# Substitutions in a minibinder against an archaeal DUF4258 domain-containing protein

Target sequence: MLIDKIKEQILLNNYIITFHAHRRMDERGISTEDLVNLILDGSIIEDYPDSRPCPSALIAGRAGWRYCHAVVALCENHLRIITVYWPEDGEWKDNMTRRMN

Starting binder sequence: NKNRILSAKARRALLEEAADAFIDMADYLRENPGVVSEEEARARIQSGYEDFGMLWSILGDEDFLEIPERVEAAYNQ

Backbone model:
């Protein structure tokens, strides 16, 4: 999956924020502007070409001074924002022993 | 997936969040008929179920099967 195609969908305003993603953005204080900026600054850090129904990616980028993650799906005719979160959340890593490896 | 950026714990937490959001939305629409049309309520529940399925295809693991089971139960109400 090419990051430039994802950024193009953002620039064309051709994306849908899912109900779950919107709820997470509200709870975490992530604005739509933050989401746009993280993707436009972003790079793909994990690629899921076989995901269904659309190929998807984990994007990391900056929203202002903070590093932010988004899971997106690049569908045939639009981009879907599946979830967004601040990566400093401890729930995204294994226990401390595995984090230190 | 041994080299995944997200740990198993992180993937479980993200899936639990998504499942809870779907279940809350589905329960709300069913408990409050008329807040939107029945057609719109069904469309929102269907779309949320499919969006969860996409996240499951990305983050899922056989060790997390209780999560989609909760989503299925809520969807099939």
């Amino acid at each position: 999956m090419l990051i430039d195609k994802i950024k193009e969908q953002i620039l064309l305003n051709n994306y849908i924020i899912t109900f779950h993603a919107h709820r997470r953005m509200d709870e975490r204080g992530i604005s739509t502007e933050d989401l746009v900026n993280l993707i436009l600054d972003g790079s793909i850090i994990e690629d899921y070409p076989d995901s269904r129904p659309c190929p998807s990616a984990l994007i990391a980028g900056r929203a202002g001074w903070r590093y932010c993650h988004a899971v997106v799906a690049l569908c045939e005719n639009h981009l879907r924002i599946i979830t967004v979160y601040w990566p400093e959340d401890g729930e995204w890593k294994d226990n401390m022993t595995r984090r230190m490896n | 997936n041994k080299n995944r950026i997200l740990s198993a714990k992180a993937r479980r937490a993200l899936l639990e969040e998504a499942a809870d959001a779907f279940i809350d939305m589905a329960d709300y629409l069913r408990e409050n008929p008329g807040v939107v049309s029945e057609e719109e309520a069904r469309a929102r529940i269907q779309s949320g179920y499919e969006d969860f399925g996409m996240l499951w295809s990305i983050l899922g693991d056989e060790d997390f099967l209780e999560i989609p089971e909760r989503v299925e139960a809520a969807y099939n109400q």

All structures and effects of substitutions described here were inferred from predictions, not measured.

## Candidate 1: A21->D

A21->D, in the binder's first helix, was computed to be strongly favorable and gave the new parent. Alanine had rested against target F19 and H20. Aspartate hydrogen-bonded to H20 and formed salt bridges with target R23 and R24, suggesting that this basic patch rewards a negative charge.

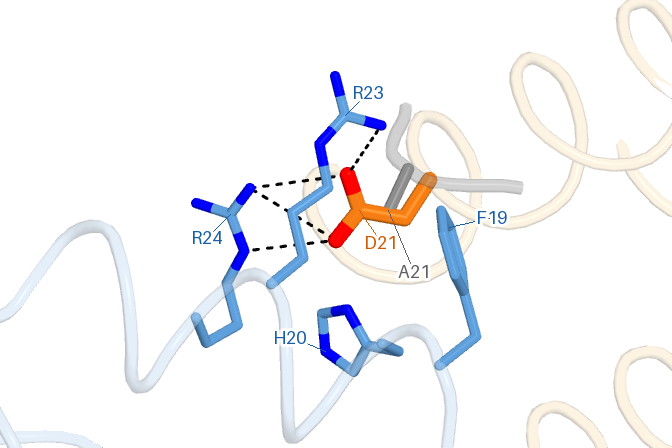
A21->D, with the old side chain gray, the new one orange, and target F19, H20, R23 and R24 blue. Each close-up shows one of several predicted models, with close polar atoms joined by dashes; the description keeps to bonds found in a majority of the models.

## Candidate 2: A10->Q

With A10->Q in the first helix, the modelled interaction got stronger, and the substitution was carried forward. The side chain traded target W92 for M96, perhaps through its longer reach. Binder L6 and S7 lost contacts, however, so the reason for the gain was unclear.

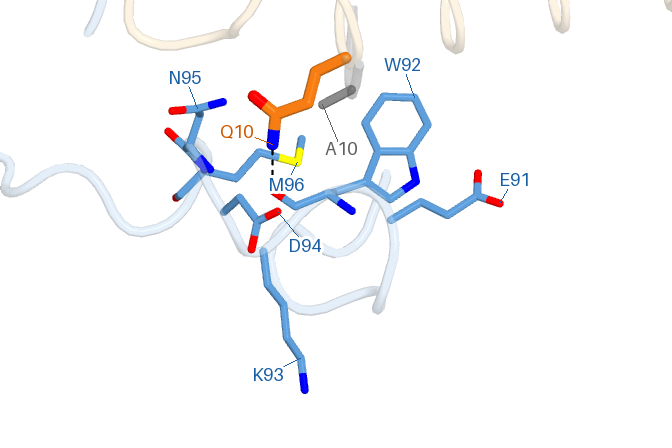
A10->Q beside the target stretch from E91 to M96.

## Candidate 3: E17->H

E17->H ranked far worse than the parent. Histidine at this first-helix position hydrogen-bonded to target R24 but gave up glutamate's salt bridge with target R28. A largely neutral ring may fit poorly between these arginines, although the lost bridge need not be the cause.

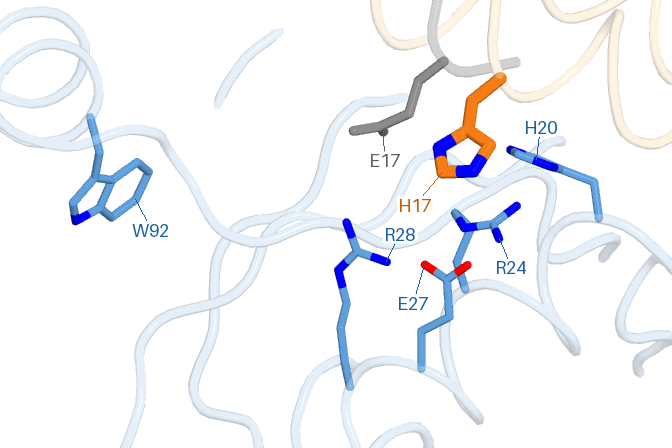
E17->H with target H20, R24, E27 and R28.

## Candidate 4: N3->V

The calculation strongly disfavored N3->V, in the binder's N-terminal loop. Asparagine had only grazed target E46, and valine found no lasting partner. Nearby binder I5 stopped packing against E46, so the cost may have come indirectly from an unsettled loop.

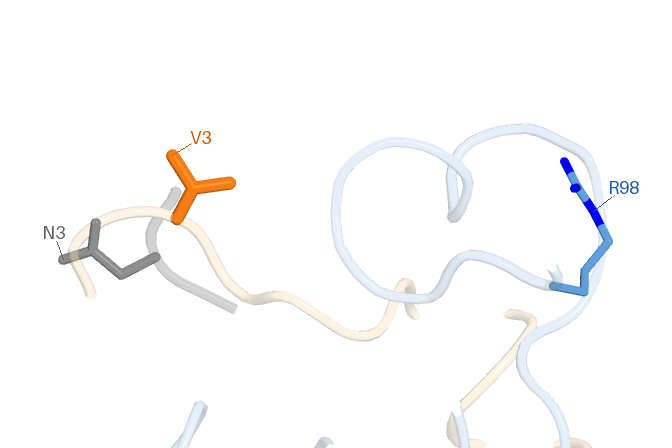
N3->V with target R98.

## Candidate 5: A18->V

A18->V, in the first helix, was predicted to destabilize the complex. Both side chains lay against target H20, and no lost contact explained the result. A beta-branched residue may suit this helical site less well than alanine.

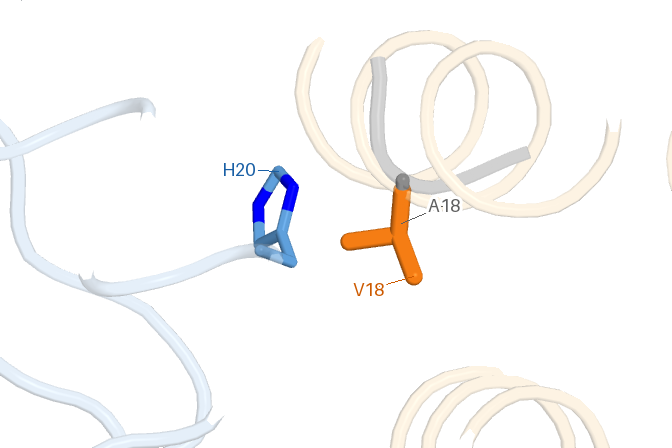
A18->V next to target H20.

## Candidate 6: D21->L

The modelled interaction got much weaker with D21->L. Leucine still touched target H20 and R23 but could make neither the hydrogen bond nor the salt bridges, and binder D24 also lost its bridge to R23. Together with the alanine comparison, this pointed to a need for the carboxylate rather than bulk.

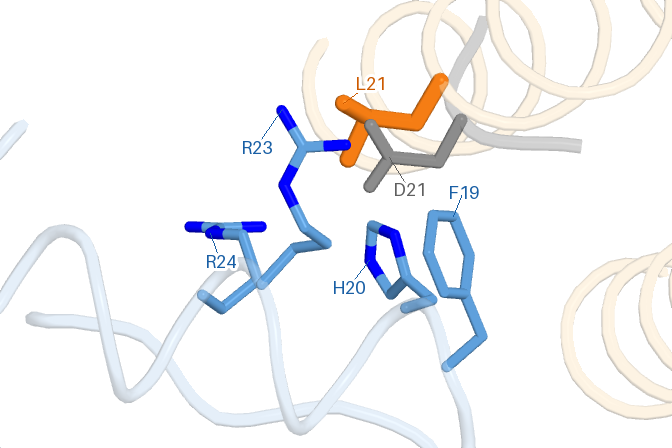
D21->L among target F19, H20, R23 and R24.

## Candidate 7: R4->Y

R4->Y, in the binder's loop, was computed to be highly unfavorable. Arginine had merely brushed target E46, and tyrosine held no steady contact. The binder shifted, its I5 and L6 leaving target L58 and I5 losing its packing against E46. That loss of loop packing plausibly explained the drop.

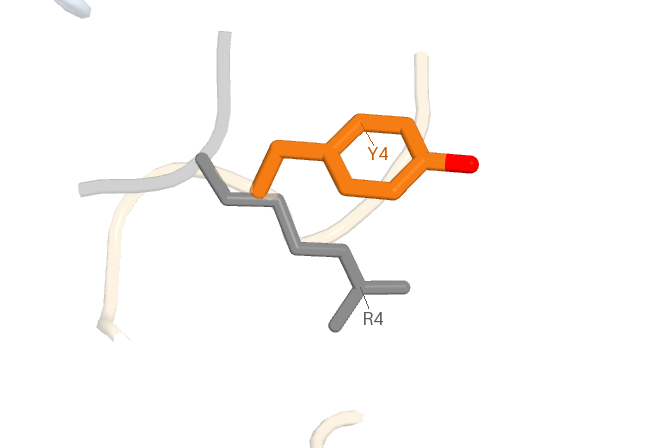
R4->Y, with the old binder superimposed on the new pose.

## Candidate 8: E17->Y

E17->Y ranked worse. Tyrosine lay against target R24 and N101, without the salt bridge to R28. The pose moved, and new hydrogen bonds from binder N3 and Q10 apparently did not compensate for the loop's separation from target L58.

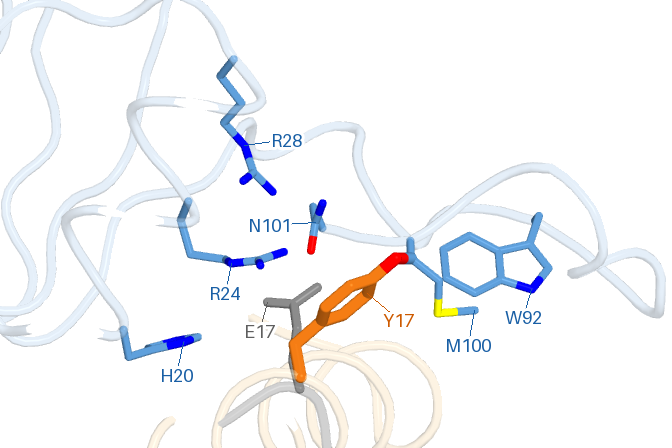
E17->Y with target R24, R28 and N101.

## Candidate 9: Q10->W + E17->Q + S57->W

Together, Q10->W + E17->Q + S57->W were predicted to destabilize the complex greatly. Binder W10 met target D89 and G90 instead of M96, while Q17 reduced the bridge with target R28 to a hydrogen bond. In the second helix, W57 reached target Y48 but lacked serine's hydrogen bond to the target R52 backbone. The pose shifted and loop packing was lost, with no single substitution clearly responsible.

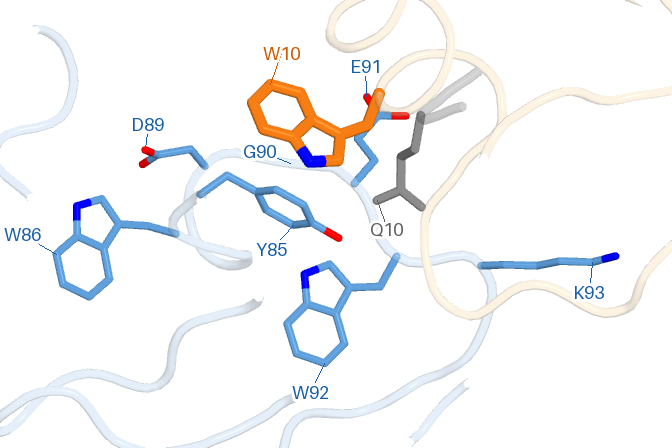
Q10->W near target D89, G90 and W92.

## Candidate 10: R4->Q

R4->Q was disfavored by the calculation. Glutamine lost arginine's faint contact with target E46, and binder L6 came away from target L58. As with tyrosine here, contacts gained along the helices did not seem to offset a disturbed loop.

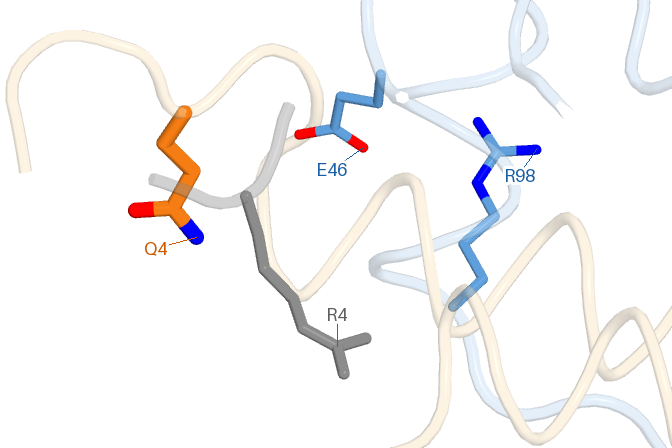
R4->Q with target E46 and R98.

## Candidate 11: I58->R

I58->R, in the second helix, made the modelled interaction much weaker. Isoleucine had nestled against target Y48 and S56. Arginine kept Y48 and formed a salt bridge with target E46, but left S56 and touched target L58, which binder L6 no longer reached. The long, charged side chain may have intruded on the loop's hydrophobic site.

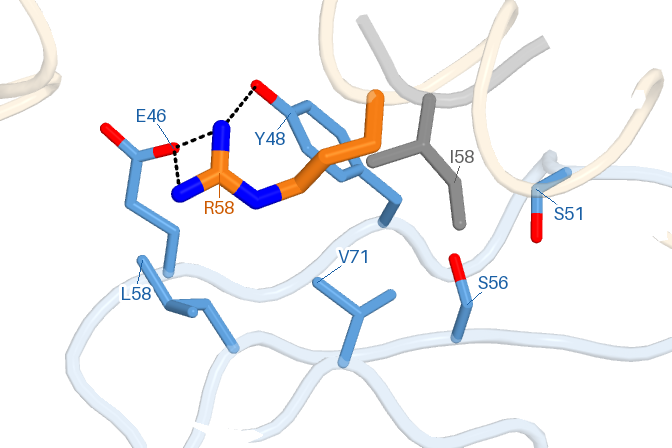
I58->R among target E46, Y48, S56 and L58.

## Candidate 12: L6->M + Q10->R + M25->Y

L6->M + Q10->R + M25->Y ranked worse. Binder M6 exchanged target L58 for Y85 and W92, R10 formed a salt bridge with target E88, and first-helix Y25 stayed on target F19. The pose shifted, parting binder D51 from target T18 and binder M54 from target I82. These losses may have outweighed the new contacts.

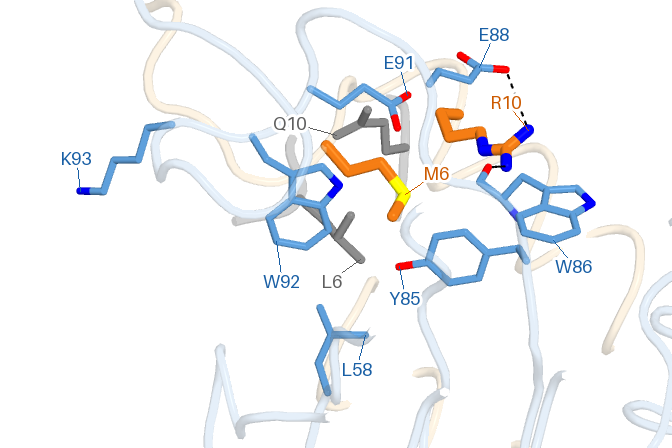
Q10->R and L6->M with target L58, Y85, E88 and W92.

## Candidate 13: R4->S + A13->R + G53->L

R4->S + A13->R + G53->L was predicted to stabilize the complex, and this candidate became the parent. Binder S4 hydrogen-bonded to target E46, although neighboring I5 lost some packing. First-helix R13 gave up alanine's contact with target W92 and sat near the like-charged target R28, while second-helix L53 just reached target R52. The hydrogen bond was a plausible benefit, but no substitution was tested alone.

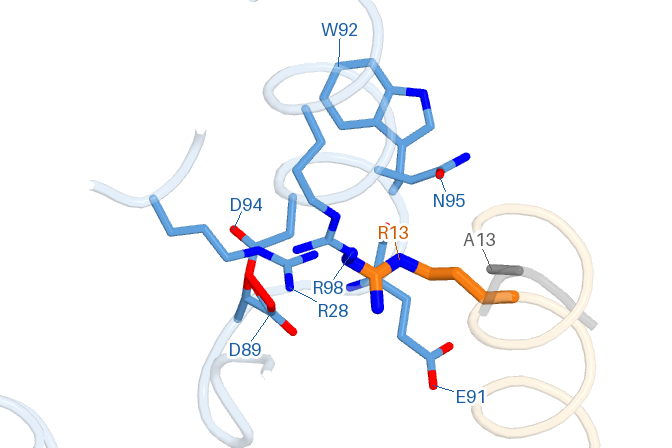
A13->R with target R28, D89, E91 and W92.

## Candidate 14: S4->Y

Against the new parent, S4->Y was computed to be unfavorable. The hydrogen bond to target E46 gave way to a glancing contact, even as binder I5 regained its packing there. This suggested that a small hydroxyl side chain suits the loop better than an aromatic one.

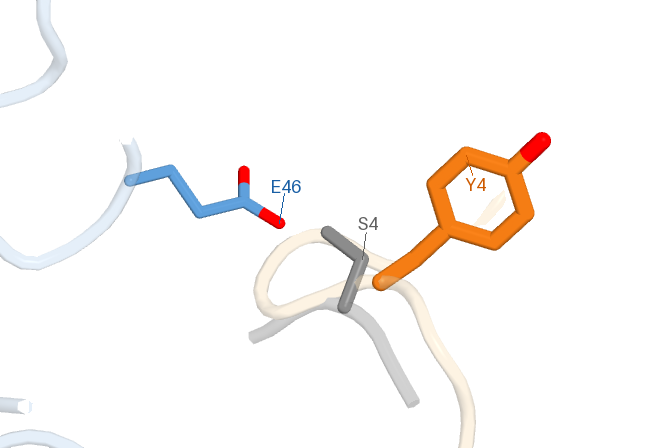
S4->Y beside target E46, with the old binder overlaid on the new pose.

## Candidate 15: I5->Y + L14->W + E17->W

The combination I5->Y + L14->W + E17->W ranked far worse. Binder Y5 stayed on target I45 but lost the backbone hydrogen bond to E46. In the first helix, W14 retained target Y85, while W17 met target R24 and D89 without bridging to R28. The combined aromatic bulk may have caused the accompanying shift in pose.

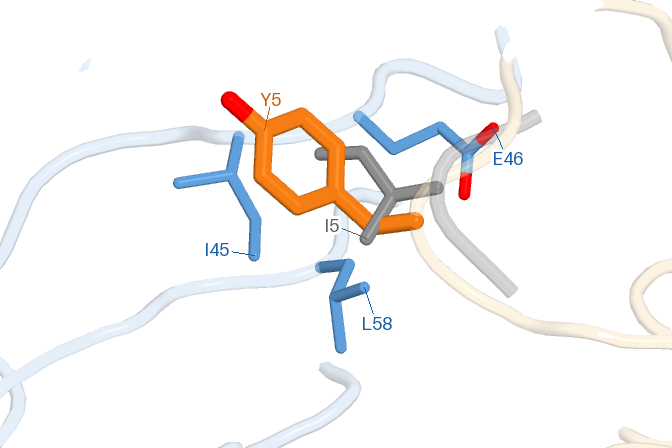
I5->Y with target I45, E46 and L58.

## Candidate 16: Q10->F + R13->M + L55->P

The calculation disfavored Q10->F + R13->M + L55->P. Binder F10 reached target Y85, and M13 touched target G90, removing the like-charge pairing with R28. P55 kept leucine's contact with target I82. The contacts offered no clear explanation, though proline may have strained the second helix.

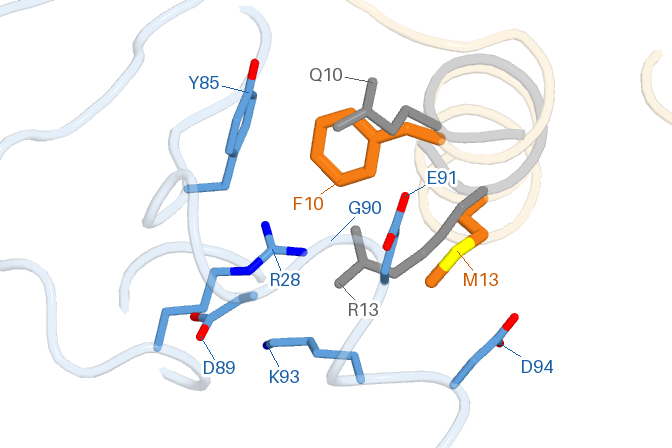
R13->M and Q10->F with target R28, Y85 and G90.

## Candidate 17: A18->M + M54->Q + W56->F

A18->M + M54->Q + W56->F left the modelled interaction about unchanged, and the parent was kept. Binder M18 added target I82 to its H20 contact. In the second helix, Q54 preserved packing against target P53 and I82 and hydrogen-bonded to target S51, S56 and the C54 backbone, while position 56 of the binder stayed unengaged. The cost of burying a polar group may have cancelled the new bonds.

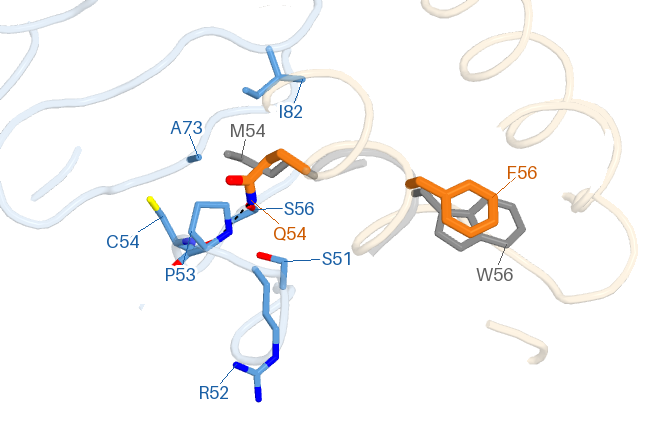
M54->Q and W56->F with target S51, P53, C54, S56 and I82.

## Candidate 18: K9->G

K9->G, in the first helix, was computed to be roughly neutral and was not retained. Neither residue made a lasting contact with the target, consistent with a position that contributes little to the interface.

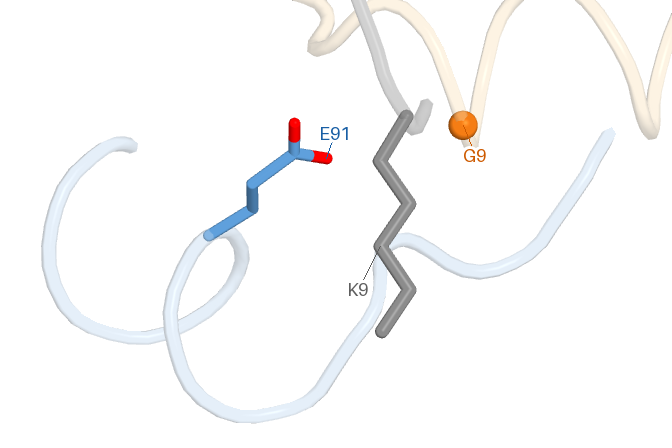
K9->G with target E91.

## Candidate 19: E17->L

E17->L ranked about level with the parent, which stayed in place. Leucine lost the salt bridge to target R28 and only skimmed H20, R24 and K93, while binder D21 regained packing against target H20. The bridge therefore seemed dispensable in this parent, and the earlier penalties here may have reflected side-chain shape or a different background.

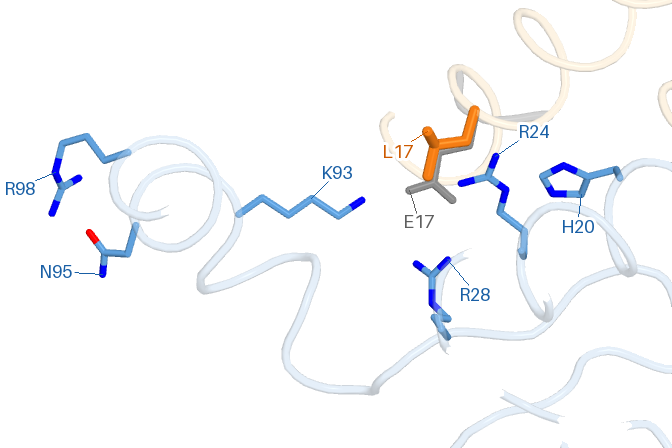
E17->L near target H20, R24, R28 and K93.

## What the predictions favor for this target

The best design was candidate 13, which ranked far better than the start and carried R4->S + A10->Q + A13->R + A21->D + G53->L.

Final binder sequence: NKNSILSAKQRRRLLEEAADDFIDMADYLRENPGVVSEEEARARIQSGYEDFLMLWSILGDEDFLEIPERVEAAYNQ

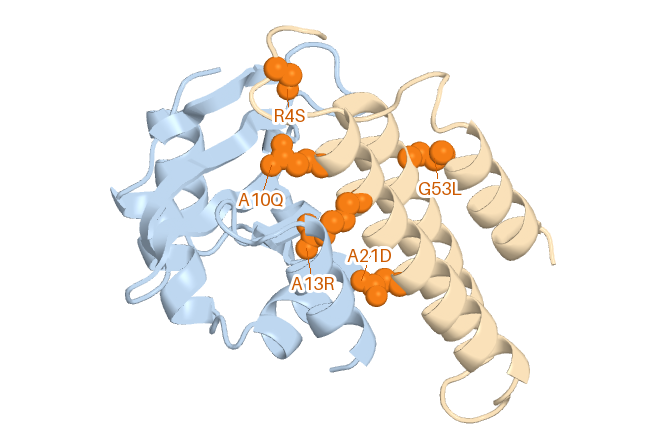
The final complex, with the target pale blue, the binder pale orange and side chains that differ from the start as orange spheres.

The predictions most clearly favor aspartate at binder position 21, facing target H20, R23 and R24. Binder E17, D24 and D51 add salt bridges to target R28, R23 and R80, respectively, although position 17 can tolerate leucine. Glutamine is preferred to alanine at position 10.

Nonpolar side chains supply much of the remaining modelled interface. Binder L14, A18 and M25 meet target Y85, H20 and F19, binder M54 and L55 cover target I82, and binder I58 rests on target Y48. In the loop, the favored arrangement has serine at position 4 bonding to target E46, with aliphatic I5 and L6 against target I45 and L58.

The calculations argue against valine at binder positions 3 and 18, tyrosine or glutamine at 4, aromatic rings at 17, leucine at 21 and arginine at 58. Extra contacts alone are a poor guide, since every candidate that shifted the pose gained some and still ranked below its parent.